# A nanobody against a MarR family regulator

The target is a DNA-binding transcriptional regulator of the MarR family from Mucilaginibacter, possibly a single domain of it. All structures here are computed, and every change in binding is a prediction rather than a measurement.

Target sequence: MNVNESISSQLKRIARLYTRRLSVDLTNLKINGYYEVLLTLYDQKEFLTQKKLSMLLHIDKSRMVNIIYYLTQKGYTYVEQNKLDRREHFVFLSNKGEDIIPLIKSAVLKNNLLLRAGITENEFDSFMTVLSMVENNLLTAL

Starting nanobody: EVQLVESGGGLVQAGGSLRLSCVASGITFGFRNAAWYRQPPGNERDWVATIKNDRPNYADSVKGRFTVSRDNAKNTLYLQMNSLEPEDTATYYCWDTEESIWGQGTLVTVSS

The predicted pose of the binder on its target:
Amino acid sequence: MNVNESISSQLKRIARLYTRRLSVDLTNLKINGYYEVLLTLYDQKEFLTQKKLSMLLHIDKSRMVNIIYYLTQKGYTYVEQNKLDRREHFVFLSNKGEDIIPLIKSAVLKNNLLLRAGITENEFDSFMTVLSMVENNLLTAL
Amino acid sequence: EVQLVESGGGLVQAGGSLRLSCVASGITFGFRNAAWYRQPPGNERDWVATIKNDRPNYADSVKGRFTVSRDNAKNTLYLQMNSLEPEDTATYYCWDTEESIWGQGTLVTVSS
Repeated sequence: MNVNESISSQLKRIARLYTRRLSVDLTNLKINGYYEVLLTLYDQKEFLTQKKLSMLLHIDKSRMVNIIYYLTQKGYTYVEQNKLDRREHFVFLSNKGEDIIPLIKSAVLKNNLLLRAGITENEFDSFMTVLSMVENNLLTAL
Repeated sequence: EVQLVESGGGLVQAGGSLRLSCVASGITFGFRNAAWYRQPPGNERDWVATIKNDRPNYADSVKGRFTVSRDNAKNTLYLQMNSLEPEDTATYYCWDTEESIWGQGTLVTVSS
């Protein structure tokens, strides 16, 4: 495999293309590509802190603080300090944040369907399986 | 001073039902983001149910049997517990995130 066809290069290109396509669909929401943070806040059953969010999404803690600040300024999230542990900050979706979740989920579904064009169900299932195995190999090596 | 007071615990036969209440006294904000936890005898406190805004979520062990709800006019959080099992025996605590406080707990004992 040459450098131009490396797995790393291809994964980065695919990630950038996916993000760019999704950003077009979500431009009016002004979420600056942070849709995954909003979805995680919606889907997680228990309360989430900034620390737990950073762990779940593999985003460093200082970056997560900046993301939450941005989303809060846009009115999508709010933060409550834990009065029992002042270093701990809970993050919640606001009503406005909850209202846009169906729009985000619809856009993600649409873009996932575009990804599958010309790909059979069996081919895609195999791809997702291999992708998961590769991810697990990297997690184990860390 | 805000306090949370749980009530409604007691001894019940397996298969029975109980309704727990958690009343906030003092200056209250309602239970916008609140939860029920339980501590079985000799064990750590376990998450049972959360209400975030108006969306409830449940631990797998209680899903379909327990229902969390609130009545903001009464400053009360509820846990309706149906089809109780001996494994549900625990002290039940409510938690409110905004005030970051726990209640004192109410004991639920489920006999065989």

Residues are numbered sequentially along each chain, without an antibody numbering scheme.

The nanobody starts out wrapped around the target's Phe47, a loop residue touched by binder Asn33, Ala35, Thr50, Lys52, Trp95 and Thr97. CDR1 hydrogen-bonds to Tyr78 on a target strand, CDR2 reaches the target's helical Tyr42 and Glu98, and CDR3 runs past target Glu80 and Lys83. In the framework, Asp60 forms a salt bridge with target Lys45.

## The CDR3 edge and the surroundings of target Phe47

Problem: What happens when the binder's tyrosine 58 changes to phenylalanine and serine 100 to alanine?

Solution: The modelled interaction gets weaker. In CDR3, Ser100 rests against target Lys83 and hydrogen-bonds to its backbone, whereas alanine has no hydroxyl and only grazes target Asn82 and Leu84. CDR2 position 58 brushes target Lys45 either way, so the lost bond is the likelier cause.

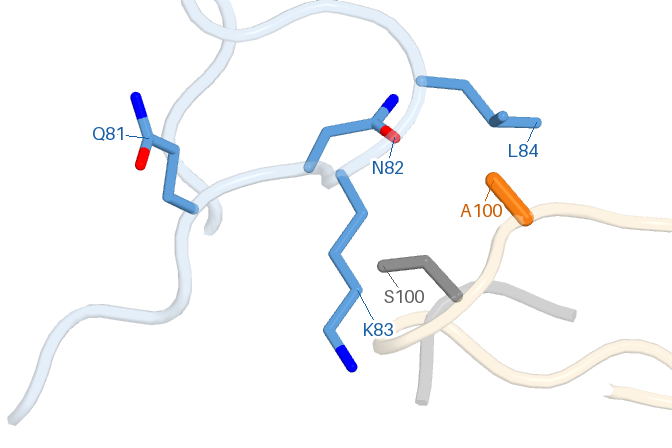
Serine 100 to alanine beside target Asn82, Lys83 and Leu84, with the old side chain gray, the new one orange and the target blue. Throughout, dashed lines are the polar contacts of just the one model drawn; a bond that most other predictions lack is treated as absent in the text.

Problem: How does the binder fare with alanine 34 to glycine and threonine 50 to valine?

Solution: Predicted affinity is lower, and the contacts do not explain why. Position 34 in CDR1 still skims target Phe47, position 50 in CDR2 still packs against it, and binder Trp47 and Lys52 even gain hydrogen bonds to target Glu46. Glycine may loosen CDR1, or the threonine hydroxyl may be missed.

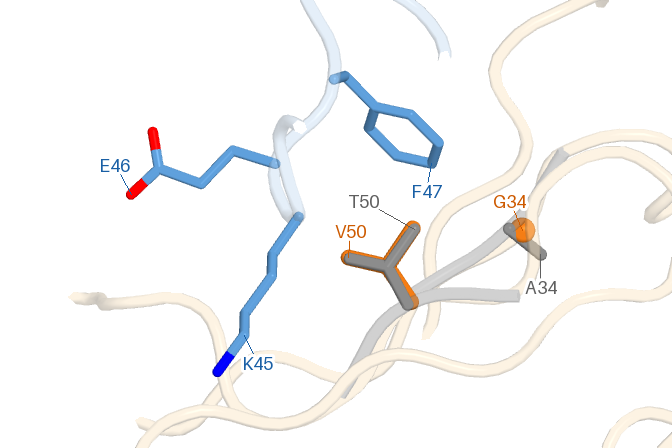
Threonine 50 to valine and alanine 34 to glycine, with target Lys45, Glu46 and Phe47.

Problem: Suppose CDR1 takes arginine 32 to tryptophan and alanine 34 to serine. What follows?

Solution: This variant is predicted to bind more weakly. Arg32 lies against target Tyr78 and hydrogen-bonds to it, while the rigid tryptophan finds no lasting contact. Ser34 stays at the fringe of target Phe47, which points to the loss of the long, flexible arginine.

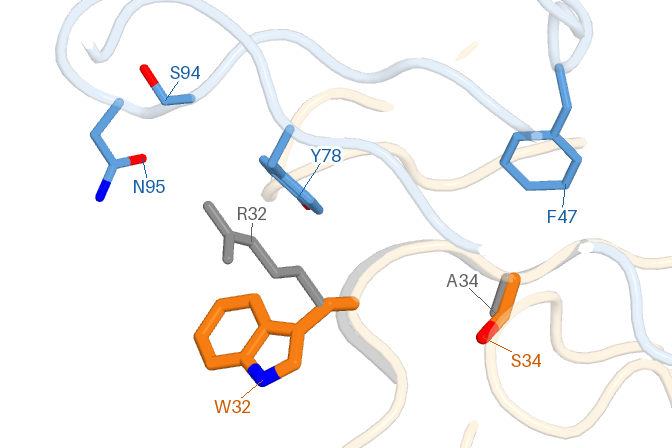
Arginine 32 to tryptophan and alanine 34 to serine, with target Phe47, Tyr78 and Asn95.

## CDR2 and CDR3 along the target's strands and loops

Problem: What comes of the binder's asparagine 53 to glycine with glutamate 98 to proline?

Solution: Predicted affinity is about the same, so the starting design stays. Gly53 gives up a hydrogen bond and packing with target Glu98. In CDR3, proline removes a negative charge near target Glu80, packs against it and Lys83, and bonds backbone to backbone with Lys83, while binder Ser100 loses its hold there. Gains and losses plausibly cancel.

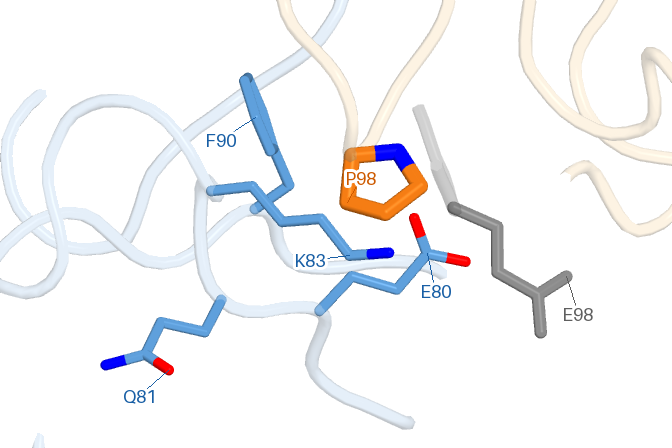
Glutamate 98 to proline near target Glu80, Lys83 and Phe90.

Problem: How does CDR3 respond to glutamate 98 to aspartate and serine 100 to aspartate?

Solution: The calculation strongly disfavors the pair and finds no reliable pose. Aspartate 98 would keep a negative charge near target Glu80, and aspartate 100 adds another while being unable to donate serine's hydrogen bond to the target's Lys83 backbone. Either could contribute.

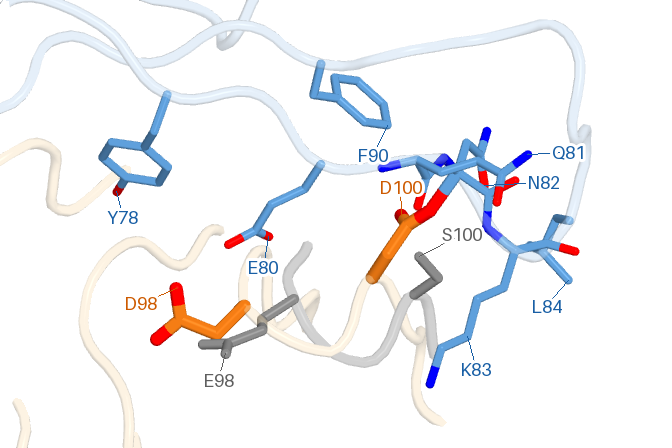
Serine 100 and glutamate 98 each changed to aspartate, with target Glu80, Asn82 and Lys83.

Problem: What is the effect of the binder's asparagine 57 to serine and threonine 97 to tryptophan?

Solution: Predicted binding drops sharply, and the placement becomes uncertain. Thr97 fits against target Phe47 and Phe92 and hydrogen-bonds to target Glu80, a space probably too tight for tryptophan. Shortening Asn57 could also cost its packing with target Lys45.

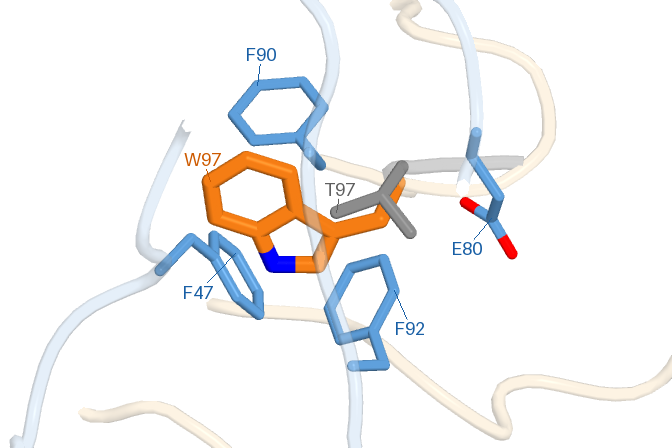
Threonine 97 to tryptophan, overlaid on the earlier design's pose, with target Phe47, Glu80, Phe90 and Phe92.

Problem: Within CDR2, what do isoleucine 51 to tyrosine and asparagine 57 to aspartate do?

Solution: The modelled interaction is essentially unchanged, and neither is kept. Asp57 packs against target Lys45 as asparagine does, with no salt bridge appearing. Tyr51 loses a glancing touch on target Phe47, binder Lys52 loses its bond to the target's Leu41 backbone, and binder Asn53 stops packing against target Glu98, apparently at little net cost.

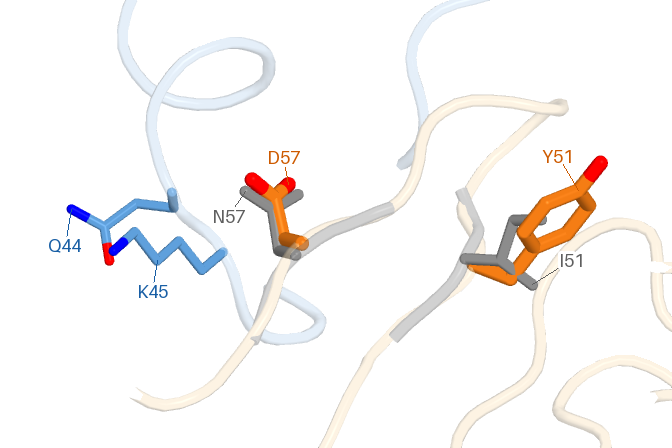
Asparagine 57 to aspartate and isoleucine 51 to tyrosine, with target Gln44 and Lys45.

Problem: Where do the binder's alanine 35 to serine and serine 100 to arginine lead?

Solution: Predicted affinity is much lower, with no dependable pose. Serine puts a polar group where Ala35 meets the ring of target Phe47. Arginine replaces the small hydrogen-bonding Ser100 with a long positive side chain beside target Lys83. Both are plausible liabilities.

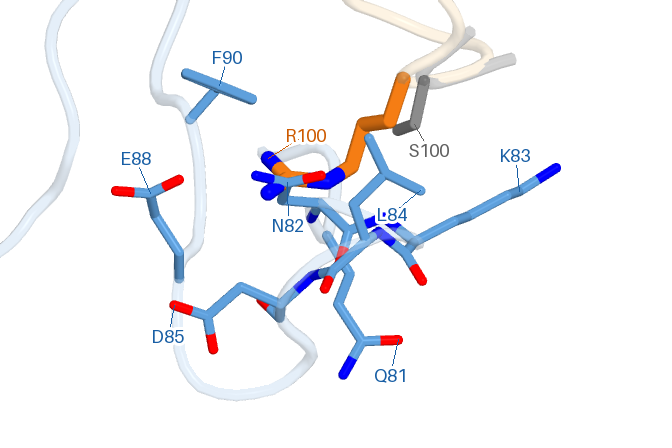
Serine 100 to arginine, overlaid on the earlier design's pose, with target Asn82, Lys83 and Leu84.

## The target's aromatic patch

Problem: What if the binder's asparagine 33 changes to isoleucine and tryptophan 95 to leucine?

Solution: The modelled interaction gets far weaker, and no convincing complex forms. Asn33 packs against target Phe47 and Phe92 and hydrogen-bonds to target Tyr78, a bond isoleucine cannot make. Trp95 in CDR3 spans target Phe47 and Phe90, and leucine offers much less surface.

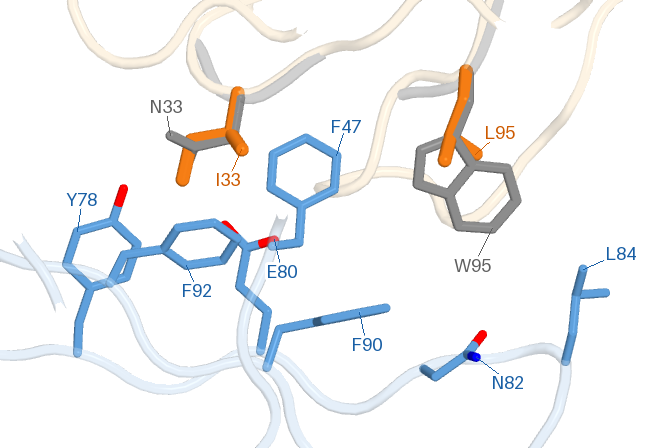
Asparagine 33 to isoleucine and tryptophan 95 to leucine, overlaid on the earlier design's pose, with target Phe47, Tyr78, Phe90 and Phe92.

Problem: How about the binder's threonine 50 to proline with tryptophan 95 to methionine?

Solution: These substitutions are predicted to diminish binding greatly, leaving the pose in doubt. Both original residues press on target Phe47. Methionine lacks tryptophan's broad, flat face, and proline may distort the strand leading into CDR2.

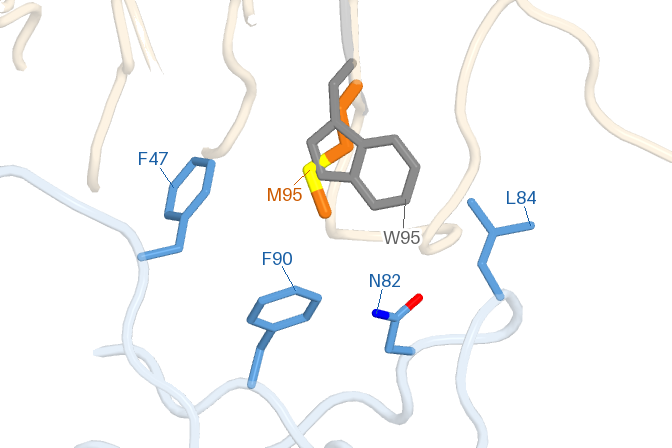
Tryptophan 95 to methionine near target Phe47, Leu84 and Phe90.

Problem: What results from the binder's asparagine 53 to lysine and tryptophan 95 to isoleucine?

Solution: This variant is predicted to bind far more weakly and has no trustworthy pose. Lysine replaces a hydrogen-bond partner of target Glu98, though its charge could suit that acid. Every replacement of Trp95 accompanies a large loss, suggesting that the target's phenylalanines need its ring, although it is never changed alone.

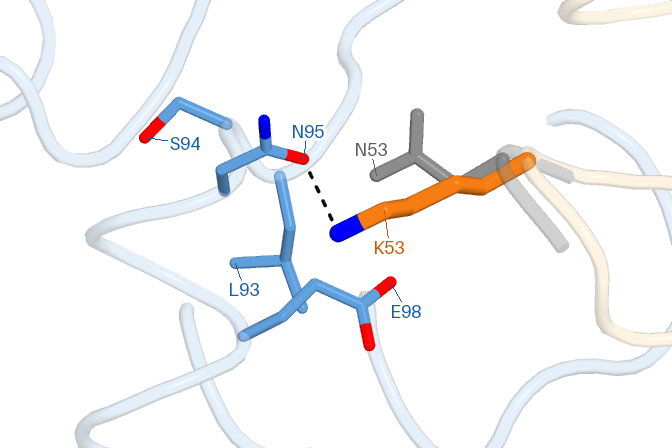
Asparagine 53 to lysine beside target Ser94, Asn95 and Glu98.

## CDR2 and its CDR1 neighbor

Problem: How does CDR2 do with aspartate 54 to arginine and tyrosine 58 to glycine?

Solution: Predicted affinity is higher, and this variant becomes the best design so far. Direct contacts explain little: neither residue at 54 steadily touches the target, and position 58 still only brushes target Lys45. Binder Lys52 gains a bond to the target's Glu46 backbone. The charge reversal may suit the acidic target Glu98 and Asp99, or glycine may let CDR2 settle.

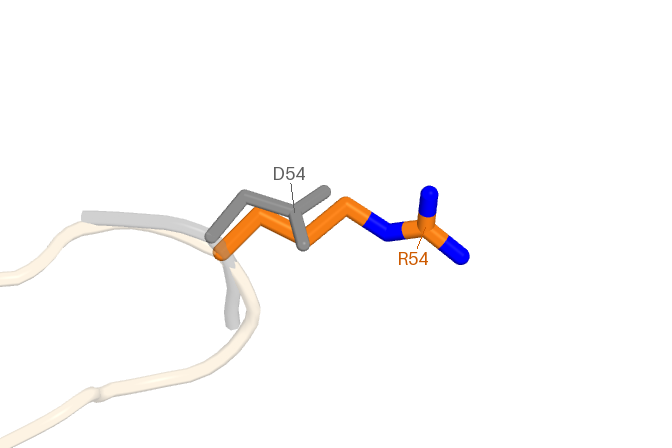
Aspartate 54 to arginine, with no target residue near enough to be drawn.

Problem: On this design, what do the binder's asparagine 33 to isoleucine and asparagine 57 to threonine bring?

Solution: The pair is heavily disfavored by the calculation, which cannot place it with confidence. Isoleucine again removes the side chain that bonds to target Tyr78 and packs against target Phe92. That recurrence implicates position 33, though threonine may also disturb the packing of position 57 against target Lys45.

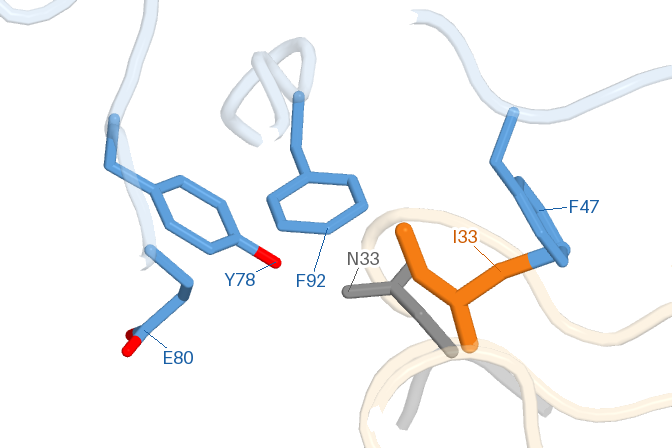
Asparagine 33 to isoleucine among target Phe47, Tyr78, Glu80 and Phe92.

## CDR3 and CDR1 around target Tyr78 and Glu80

Problem: What follows from glutamate 98 to tyrosine and glutamate 99 to asparagine in CDR3?

Solution: The modelled interaction gets stronger, and both substitutions are carried forward. Tyr98 keeps the backbone bond to target Glu80, adds one to target Lys83, and packs against Glu80 without a like charge. That probably outweighs the salt bridge to Lys83 that Asn99 gives up. Binder Thr97 trades target Phe47 and Glu80 for Phe90, and binder Arg54 now reaches target Asn95 and Glu98.

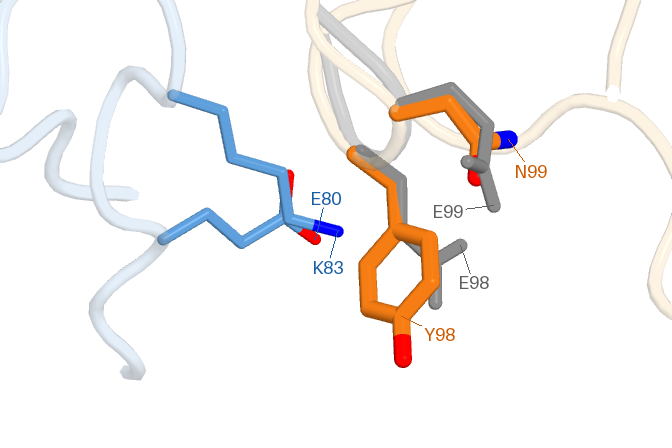
Glutamate 98 to tyrosine and glutamate 99 to asparagine, with target Glu80 and Lys83.

Problem: How does CDR1 fare with phenylalanine 29 to aspartate and alanine 34 to valine?

Solution: The pair is predicted to boost binding, making this the best design so far. Position 29 has no lasting target contact before or after, and Val34 merely skims target Phe47, as alanine does. Binder Asn53 gains a bond to target Tyr78, while binder Arg54 loses one to the target's Asn95 backbone. The benefit seems indirect, perhaps from valine bracing the strand beneath CDR1.

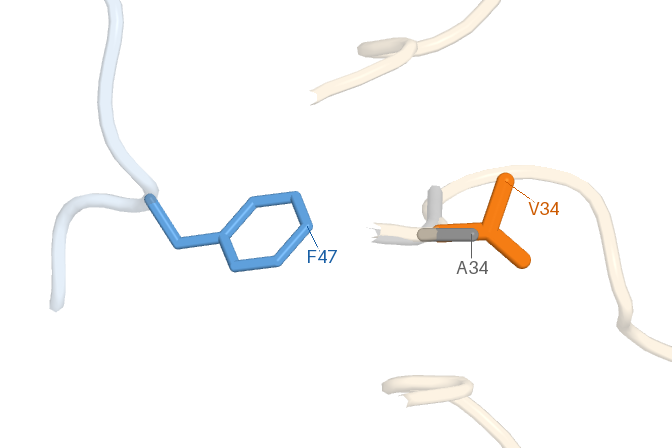
Alanine 34 to valine next to target Phe47.

Problem: What happens with the binder's asparagine 33 to valine and threonine 50 to alanine?

Solution: Predicted affinity falls steeply, and the pose is unresolved. By now Asn33 hydrogen-bonds to target Tyr78 and Glu80, and Thr50 bonds to the target's Lys45 backbone while packing against target Phe47. Neither nonpolar replacement can supply those side-chain bonds.

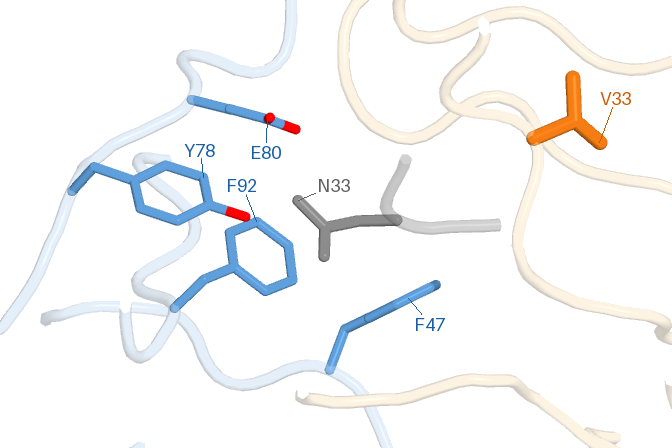
Asparagine 33 to valine, overlaid on the earlier design's pose, with target Phe47, Tyr78, Glu80 and Phe92.

Problem: What do the binder's glycine 58 to tryptophan and tyrosine 98 to aspartate change?

Solution: The modelled interaction gets weaker. Asp98 loses tyrosine's packing and backbone bond with target Glu80 and brings back a like charge, the probable cause, since Trp58 only grazes target Lys45. Binder Arg32 also leaves target Tyr78, and binder Asn33 loses its bond to Glu80. New contacts with target Phe47, Asn82 and Phe90 do not compensate.

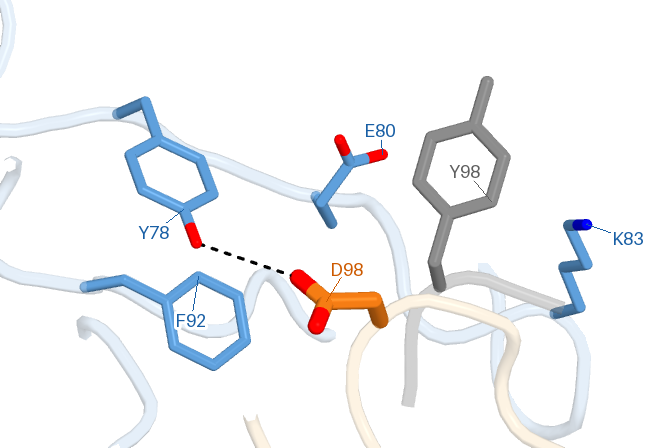
Tyrosine 98 to aspartate near target Tyr78, Glu80 and Lys83.

## What the target wants from a binder

The best design overall carries Asp29, Val34, Arg54, Gly58, Tyr98 and Asn99. It is predicted to bind far more tightly than the start, with a confidently modelled interface.

Final sequence: EVQLVESGGGLVQAGGSLRLSCVASGITDGFRNVAWYRQPPGNERDWVATIKNRRPNGADSVKGRFTVSRDNAKNTLYLQMNSLEPEDTATYYCWDTYNSIWGQGTLVTVSS

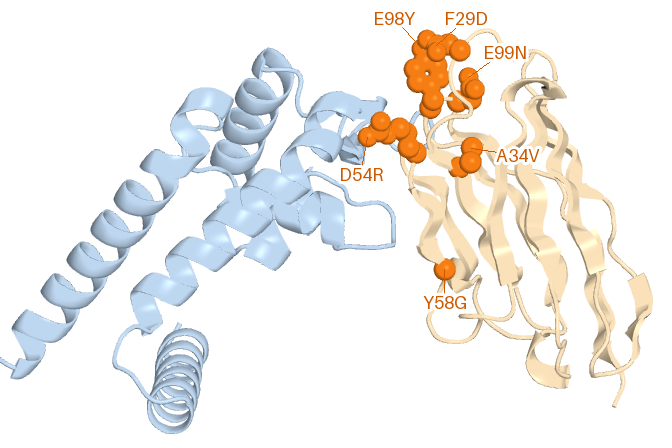
The whole final complex, with the target pale blue, the binder pale orange and side chains that differ from the start as orange spheres.

Since substitutions come in pairs, preferences at single positions are inferences. Against the target's Phe47, Phe90 and Phe92, the predictions favor a large aromatic at binder position 95, with compact Ala35, Thr50 and Thr97 nearby. Around target Tyr78 and Glu80, they favor the hydrogen bonding of binder Arg32 and Asn33 and an uncharged residue such as tyrosine at 98. Binder Ser100 suits the target's Lys83 backbone.

In CDR2, the favored design has Lys52 bonding to the target's backbone, Arg55 against target Tyr42, and Arg54 forming salt bridges with target Glu98 and Asp99.

The predictions argue against nonpolar residues at binder position 33, smaller aliphatic ones at 95, bulk at 97, an acid at 98 and charge of either sign at 100.